User: I want to learn what makes a binder better against homogentisate 1,2-dioxygenase from Alphaproteobacteria, using one 92-residue minibinder. The target sequence, possibly a single domain of the enzyme, is: MRAGFLACLILAASTGGALAEDGCERFAWPVDRERELFSDGFVAGVASESALPRDGVFALLLQPVATVIYMVPPERGRDDGLGGLVTLEWISAGRYQITLSADAWVDAVQNERRLVPVAASSRPDCPGIRQSIQFDVQNQPLTLQFGGAAVSRLNIAVLRAR
The starting binder is: MTKKELYRLFMKLFSEYLEEHALPEEREYVEEHMLEFMNKQFAKFDKEIEKEDLSDEELEERVREFFEELANSADFKGLFEKYIEEYNEENQ

Structure prediction before any mutation:
């Protein structure tokens, strides 16, 4: 209902819901925070192999996977496309969701070991968000490694899961 | 010389070009926006040398030659000028 959408635009401040015509509601967990953060226009670009002081939102500037110095080498067959890595120097222990604007494989690394994903969810029909992956992290530096992307700028949000 | 070292050299040459041809305030914008193009160009270079058995010195010379040709190309100059103009329009 197009008129309902306009009424939702007028009443949207009162409903607080996601747009009915996209698939963002169909992620296995809410990504509304990430969607808002990615649309802000102030997502800072960060070069690959950088360190950030803590978890948050940023855009990782990617380079060919074969040129990236990964902390833990990617598994065989994952050497195509664009990739990069970033280290979050501080993160509190807990469950986090790593939400991406485009397709990429993700390895979360602590203590030089890959973490096992708790869960993963992806949607082709959520504008600005392609996938979200949950990890249980310890209170130690977290390195996120990426690859296989077709884009040179990847928006990434590292938020505590609800 | 590894692909990682070649890429770092390639991107260092690009950074030096920006230092010479762009104002300090323009460099980050141009570098970020040209990254996709530069990554595609490096992939072309990497493929061109894939079948060659080159020494480290030869590889360094080849990446420098490739960058010099690239920096003089119409495509590179066109994108560089485009992003300089975009920066200045957005910051006026």
């Amino acid at each position: 209902m197009r008129a309902g959408f306009l009424a939702c635009l007028i009443l949207a401040a009162s409903t607080g819901g996601a747009l009915a015509e996209d698939g963002c509601e169909r992620f296995a967990w809410p990504v509304d925070r990430e969607r808002e953060l990615f649309s802000d226009g102030f997502v800072a670009g960060v070069a690959s192999e950088s360190a950030l002081p803590r978890d948050g939102v940023f855009a990782l500037l990617l380079q060919p996977v074969a040129t990236v110095i990964y902390m833990v080498p990617p598994e065989r067959g994952r050497d195509d496309g664009l990739g990069g890595l970033v280290t979050l120097e501080w993160i509190s222990a807990g469950r986090y969701q790593i939400t991406l604007s485009a397709d990429a494989w993700v390895d979360a690394v602590q203590n030089e070991r890959r973490l096992v994903p708790v869960a993963a969810s992806s949607r082709p029909d959520c504008p600005g968000i392609r996938q979200s992956i949950q990890f249980d992290v310890q209170n130690q530096p977290l390195t996120l490694q990426f690859g296989g992307a077709a884009v040179s700028r990847l928006n990434i949000a590292v938020l505590r899961a609800r | 010389m590894t692909k990682k070292e070649l890429y770092r050299l390639f991107m260092k040459l690009f950074s030096e070009y920006l230092e010479e041809h762009a104002l300090p305030e323009e460099r980050e914008y141009v570098e970020e926006h040209m990254l996709e193009f530069m990554n595609k160009q490096f992939a072309k270079f990497d493929k061109e040398i894939e079948k060659e058995d080159l020494s480290d010195e030869e590889l360094e010379e080849r990446v420098r030659e490739f960058f010099e040709e690239l920096a003089n190309s119409a495509d590179f100059k066109g994108l560089f000028e485009k992003y300089i103009e975009e920066y200045n329009e957005e910051n006026q």
How does that starting design sit?

Expert: It has no well-defined seat. The model does not settle on one placement, so no starting contacts can be listed with confidence. The parts to watch are the binder's helix 1, near its N-terminus, and helix 2, which includes the mid-thirties and early forties. Everything said here about structure and binding comes from a structure prediction model's scoring of the interface; nothing is measured.

User: The first trial is E36->D, on helix 2. The acid stays but loses one carbon of length. What happens?

Expert: The mutation is computed to be favorable, by a clear margin, and the design with D36 becomes the current lead. With E36 there is no dependable placement to describe. With D36 the model finds one, and the aspartate side chain hydrogen-bonds to the target's S152, including its backbone. The shorter acid may simply fit better beside this small polar residue, though without a trusted earlier pose that comparison stays tentative.

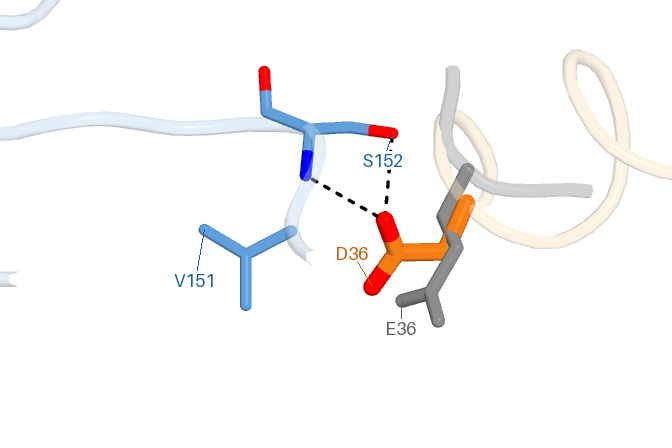
Close-up of E36->D, with the old side chain in gray, the new one in orange and the target's V151 and S152 in blue. Here and below, any dashes link polar atoms that lie close in one sampled model; the text counts only contacts that most of the models share.

User: Now D36->L, at the same position. It swaps the acid for a greasy side chain of similar size. Does that help?

Expert: No, predicted binding is much weaker, and D36 stays in the current lead. D36 hydrogen-bonds to the target's S152 and its backbone. Leucine cannot form side-chain hydrogen bonds, and the model loses its confident placement. The likely reason is that S152 offers polar partners that a hydrocarbon side chain leaves unsatisfied.

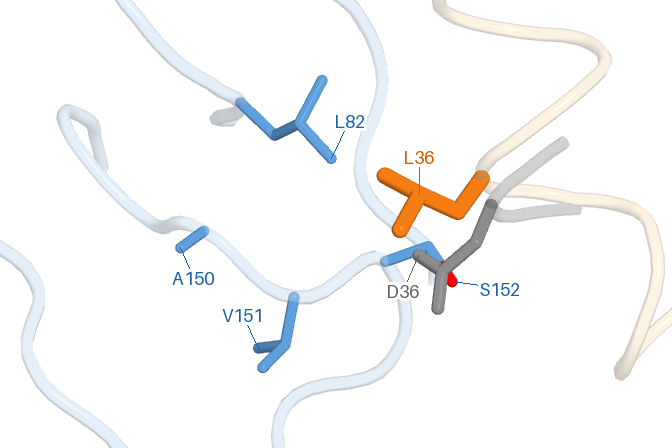
Close-up of D36->L, with the target's L82, A150, V151 and S152.

User: The next trial turns to helix 1 with K3->E/K4->E, reversing two positive charges at once. How does it fare?

Expert: Predicted affinity falls sharply, so both lysines stay. In the current lead, K4 forms a salt bridge with the target's E49 and also rests against I69, while K3 only grazes A66 and T67. The double mutant has no reliable pose. A glutamate at position 4 would put a negative charge near E49, and repulsion there is a plausible cause. Because the two mutations come together, the separate effect of K3->E is unknown.

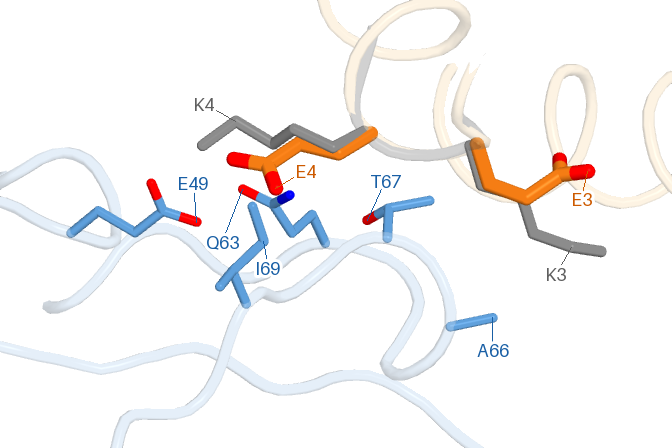
Close-up of K3->E/K4->E laid onto the earlier design's pose, with the target's E49, Q63, A66, T67 and I69.

User: Back on helix 2, the trial is L35->R, a long positive charge in place of a leucine. What is the result?

Expert: The modelled interface deteriorates badly, and L35 is kept. That leucine lies against the target's L61 and S152. With arginine there, the model no longer commits to a placement. A charged side chain is probably a poor replacement for the nonpolar contact with L61.

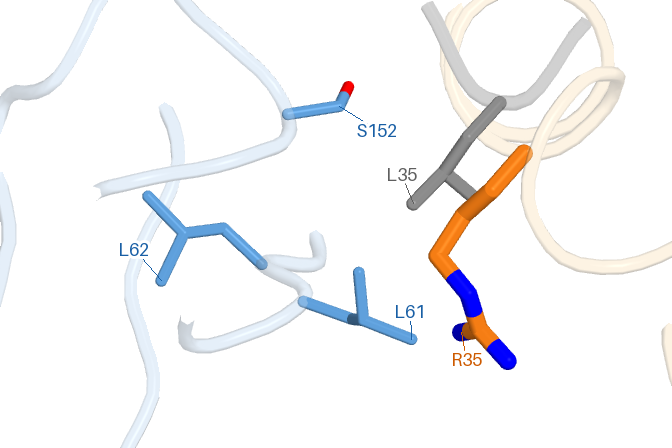
Close-up of L35->R, with the target's L61, L62 and S152.

User: One helical turn further along is N39->L. It trades a polar amide for a hydrophobic side chain, and the target has leucines nearby. Does it pay off?

Expert: It is computed to be strongly unfavorable, so the current lead still carries N39. The asparagine does two jobs: its side chain hydrogen-bonds to S152 and to the backbone of L62, and it also touches L82. Leucine could in principle keep the greasy contact, but not the hydrogen bonds, and the confident pose disappears. Losing those bonds is the likeliest explanation.

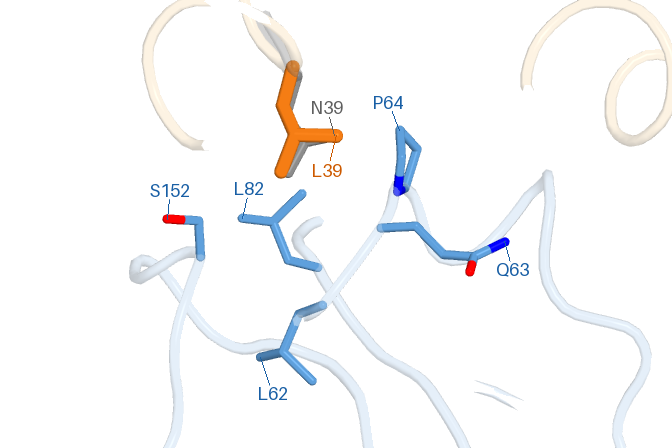
Close-up of N39->L, with the target's L62, Q63, P64, L82 and S152.

User: What about K4->H/N39->S, which changes one residue on each helix and keeps both polar?

Expert: Predicted binding is far weaker, and neither mutation is carried forward. Before the change, K4 pairs with E49 and touches I69, while N39 bonds to S152 and the L62 backbone and rests on L82. Afterwards no contact can be assigned with confidence. Serine is smaller than asparagine and may not reach the same partners, but the trial cannot say how much of the loss belongs to either mutation.

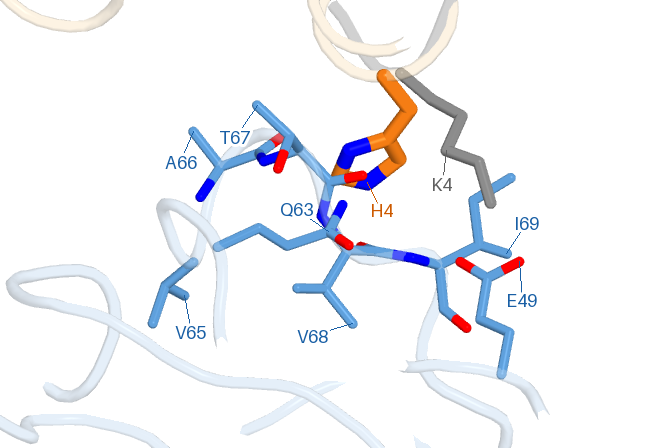
Close-up of K4->H, from the K4->H/N39->S trial, laid onto the earlier design's pose, with the target's E49, Q63, V65, A66, T67, V68 and I69.

User: Another pair is K4->N/L35->V. Asparagine is short and uncharged, and valine is a slightly trimmed leucine. Is that gentler?

Expert: It is still unfavorable: predicted affinity falls clearly, though not as drastically as in the other losing trials so far. K4 and L35 both stay. The lead's K4 salt bridge to E49 and its contact with I69 are no longer confidently seen, nor is L35's packing on L61 and S152. Both replacements are smaller, so lost reach is a reasonable guess, but the pair cannot be separated.

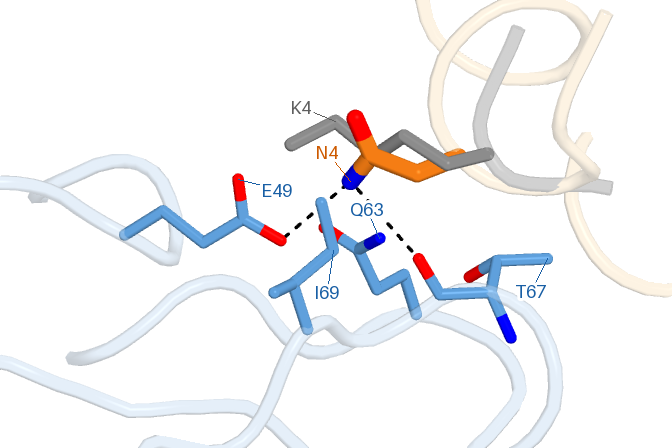
Close-up of K4->N, from the K4->N/L35->V trial, with the target's E49, Q63, T67 and I69.

User: Next is F42->E, farther along helix 2, an acid in place of an aromatic ring. What does the model say?

Expert: The modelled interface deteriorates severely, and F42 remains. The phenylalanine rests against the target's T67. Glutamate leaves the complex without a trusted pose, probably because a charged group does not replace the ring's broad nonpolar surface.

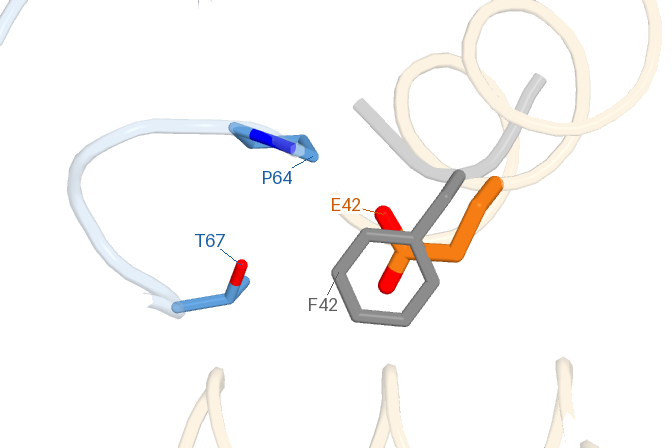
Close-up of F42->E, with the target's P64 and T67.

User: Position 4 comes up again, alone this time, with K4->Q. The charge goes, but a fairly long polar side chain remains. Is that better or worse?

Expert: Predicted binding is clearly stronger, and Q4 joins D36 in the current lead. The salt bridge between K4 and E49 is gone. In its place Q4 lies against T67 while keeping the contact with I69, and N39 on helix 2 now also touches P64. An uncharged side chain may settle more easily against T67 and I69, which would make the lost salt bridge affordable.

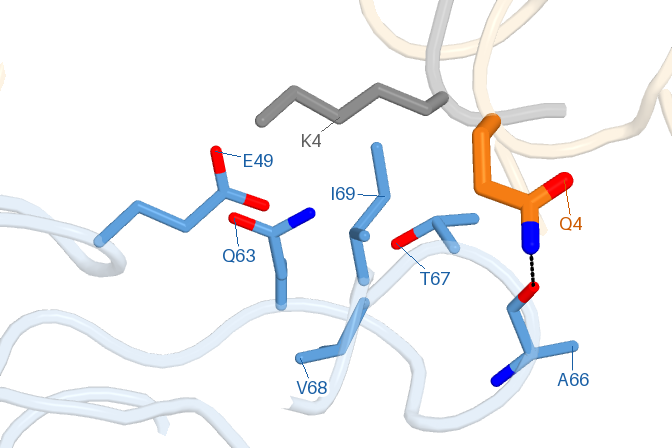
Close-up of K4->Q, with the target's E49, Q63, A66, T67, V68 and I69.

User: With that lead in place, D36->F tries a large aromatic where leucine was tried before. Does the extra surface help?

Expert: It does not; the mutation is computed to be highly unfavorable, and D36 stays. The aspartate hydrogen-bonds to S152 and sits against it. Phenylalanine has no side-chain group to make that bond, and the model loses its placement. As with leucine, the missing polar partner is the simplest inference.

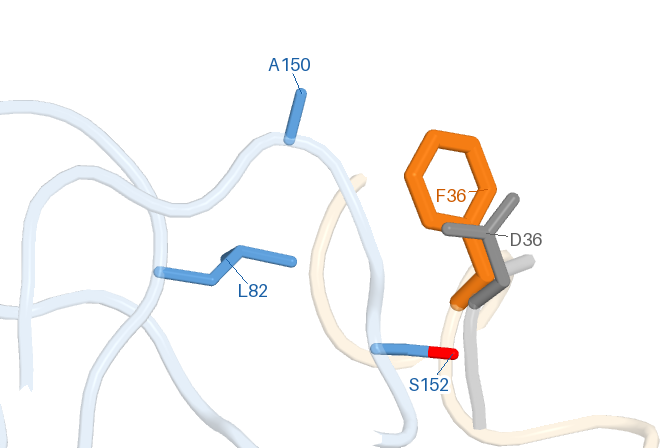
Close-up of D36->F, with the target's L82, A150 and S152.

User: And L35->T, which is smaller and partly polar?

Expert: Predicted affinity drops steeply, so the lead keeps L35. Here the new contacts are visible: where leucine packs on L61 and S152, threonine makes only glancing contact with L61, L62 and S152. The smaller side chain probably fills the space less well and offers less nonpolar surface.

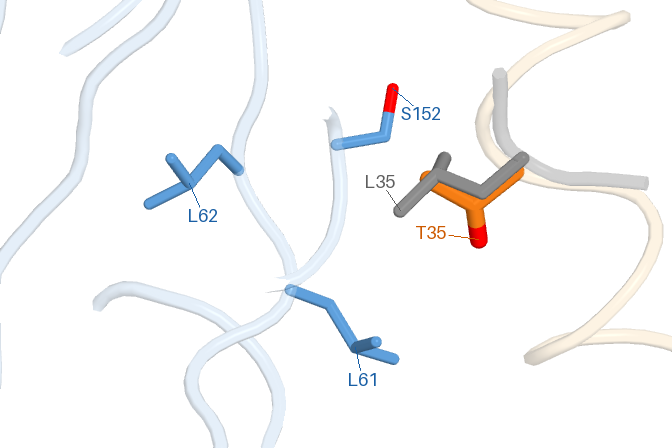
Close-up of L35->T, with the target's L61, L62 and S152.

User: Then Y7->K/E28->K, which puts a lysine on each helix. How does that go?

Expert: Predicted binding is much weaker, and both original residues are retained. Y7 rests on the target's Q63, P64 and T67, whereas E28 has no steady target contact. The double mutant has no confident pose. Losing the tyrosine's aromatic surface is a likely contributor, but E28->K is not tested alone, so its share remains open.

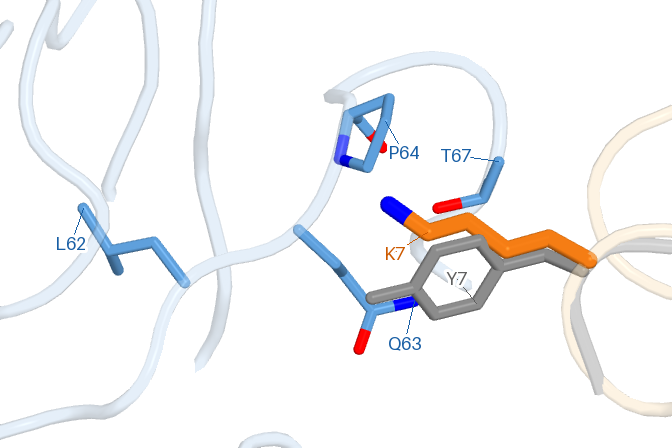
Close-up of Y7->K, from the Y7->K/E28->K trial, laid onto the earlier design's pose, with the target's L62, Q63, P64 and T67.

User: Now E28->Q/A43->I, which removes a charge at one site and enlarges a small hydrophobic residue at the other. What is the outcome?

Expert: The modelled interface improves greatly, and both mutations enter the current lead. Position 28 has no steady target contact before or after. At position 43, alanine makes none, while isoleucine packs on P64. That added nonpolar contact is a plausible source of the gain, though the trial does not isolate it from E28->Q.

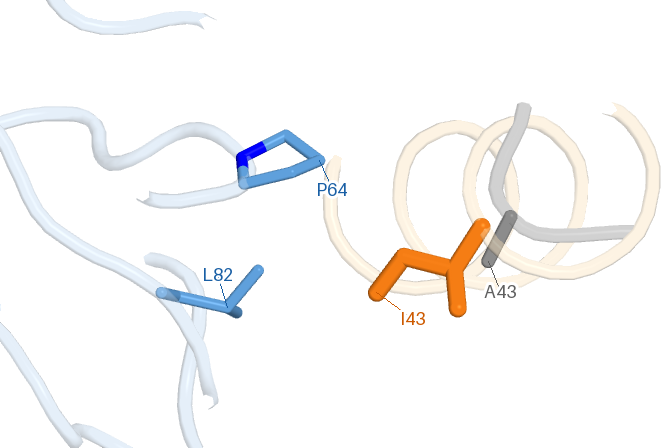
Close-up of A43->I, from the E28->Q/A43->I trial, with the target's P64 and L82.

User: The next pair is E31->L/K40->E, also on helix 2. Does it change anything?

Expert: It is computed to be favorable, a clear gain, and L31 and E40 are carried forward. The contacts do not explain why: neither position steadily touches the target, before or after. The benefit cannot be assigned to one mutation or the other.

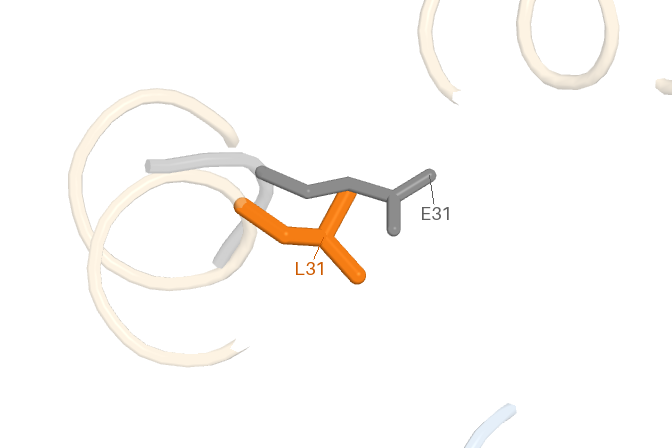
Close-up of E31->L, from the E31->L/K40->E trial, with no target residue close enough to be drawn.

User: Last, F42->K revisits the phenylalanine, this time with a positive charge. How does it compare?

Expert: Predicted affinity falls by a large margin, and F42 is kept. Phenylalanine packs on T67; lysine makes no steady target contact. Since glutamate also fails here in the predictions, the sign of the charge seems to matter less than the loss of the aromatic ring.

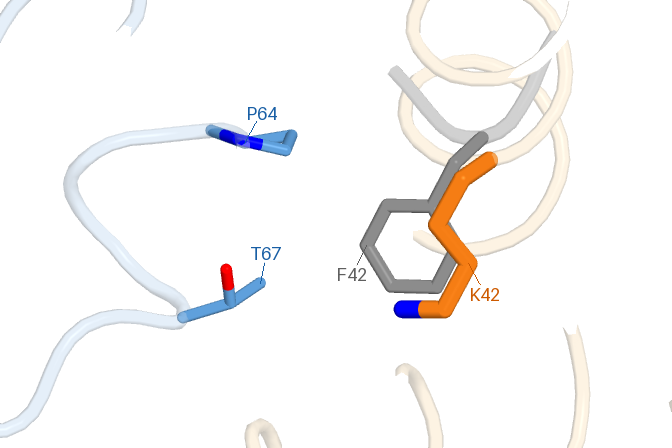
Close-up of F42->K, with the target's P64 and T67.

User: So which design is best overall, and how does it sit?

Expert: It is the lead after E31->L/K40->E, which combines K4->Q, E28->Q, E31->L, E36->D, K40->E and A43->I. Its predicted binding is far stronger than the start's, and its modelled interface is now confident. Q4 hydrogen-bonds to E49 and touches T67 and I69, while E32 forms a salt bridge with the target's R153 and packs on L61.
The final binder sequence is: MTKQELYRLFMKLFSEYLEEHALPEERQYVLEHMLDFMNEQFIKFDKEIEKEDLSDEELEERVREFFEELANSADFKGLFEKYIEEYNEENQ

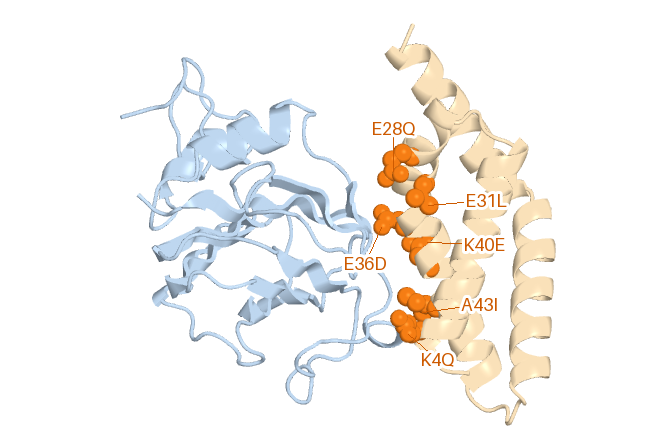
The whole final complex, with the target in pale blue, the binder in pale orange and the side chains that differ from the start as orange spheres.

User: What does this target want from a binder?

Expert: The predictions favor two helices that combine nonpolar packing with a few well-placed polar groups. On helix 2, position 36 wants a short acid for S152; leucine and phenylalanine both fail there. Position 39 favors asparagine, which serves S152, the L62 backbone and L82; leucine fails, and serine fails in a paired trial. Position 35 wants leucine against L61 and S152, since arginine and threonine are both much worse and valine loses in a pair. Position 42 wants phenylalanine against T67, not a charge of either sign. Isoleucine at 43 looks useful against P64, with the doubt that it arrives alongside E28->Q.

On helix 1, glutamine is the best residue tried at position 4, near E49, T67 and I69. Glutamate, histidine and asparagine appear there only in losing pairs, so their individual effects are less certain. Tyrosine at 7 covers Q63, P64 and T67, and its replacement by lysine, also in a pair, is best avoided. K3 and E32 touch the target too, but K3 is changed only together with K4, and E32 is never varied. Finally, the gain from E31->L/K40->E is a reminder that residues away from the interface can matter in the predictions, even when the contacts offer no reason.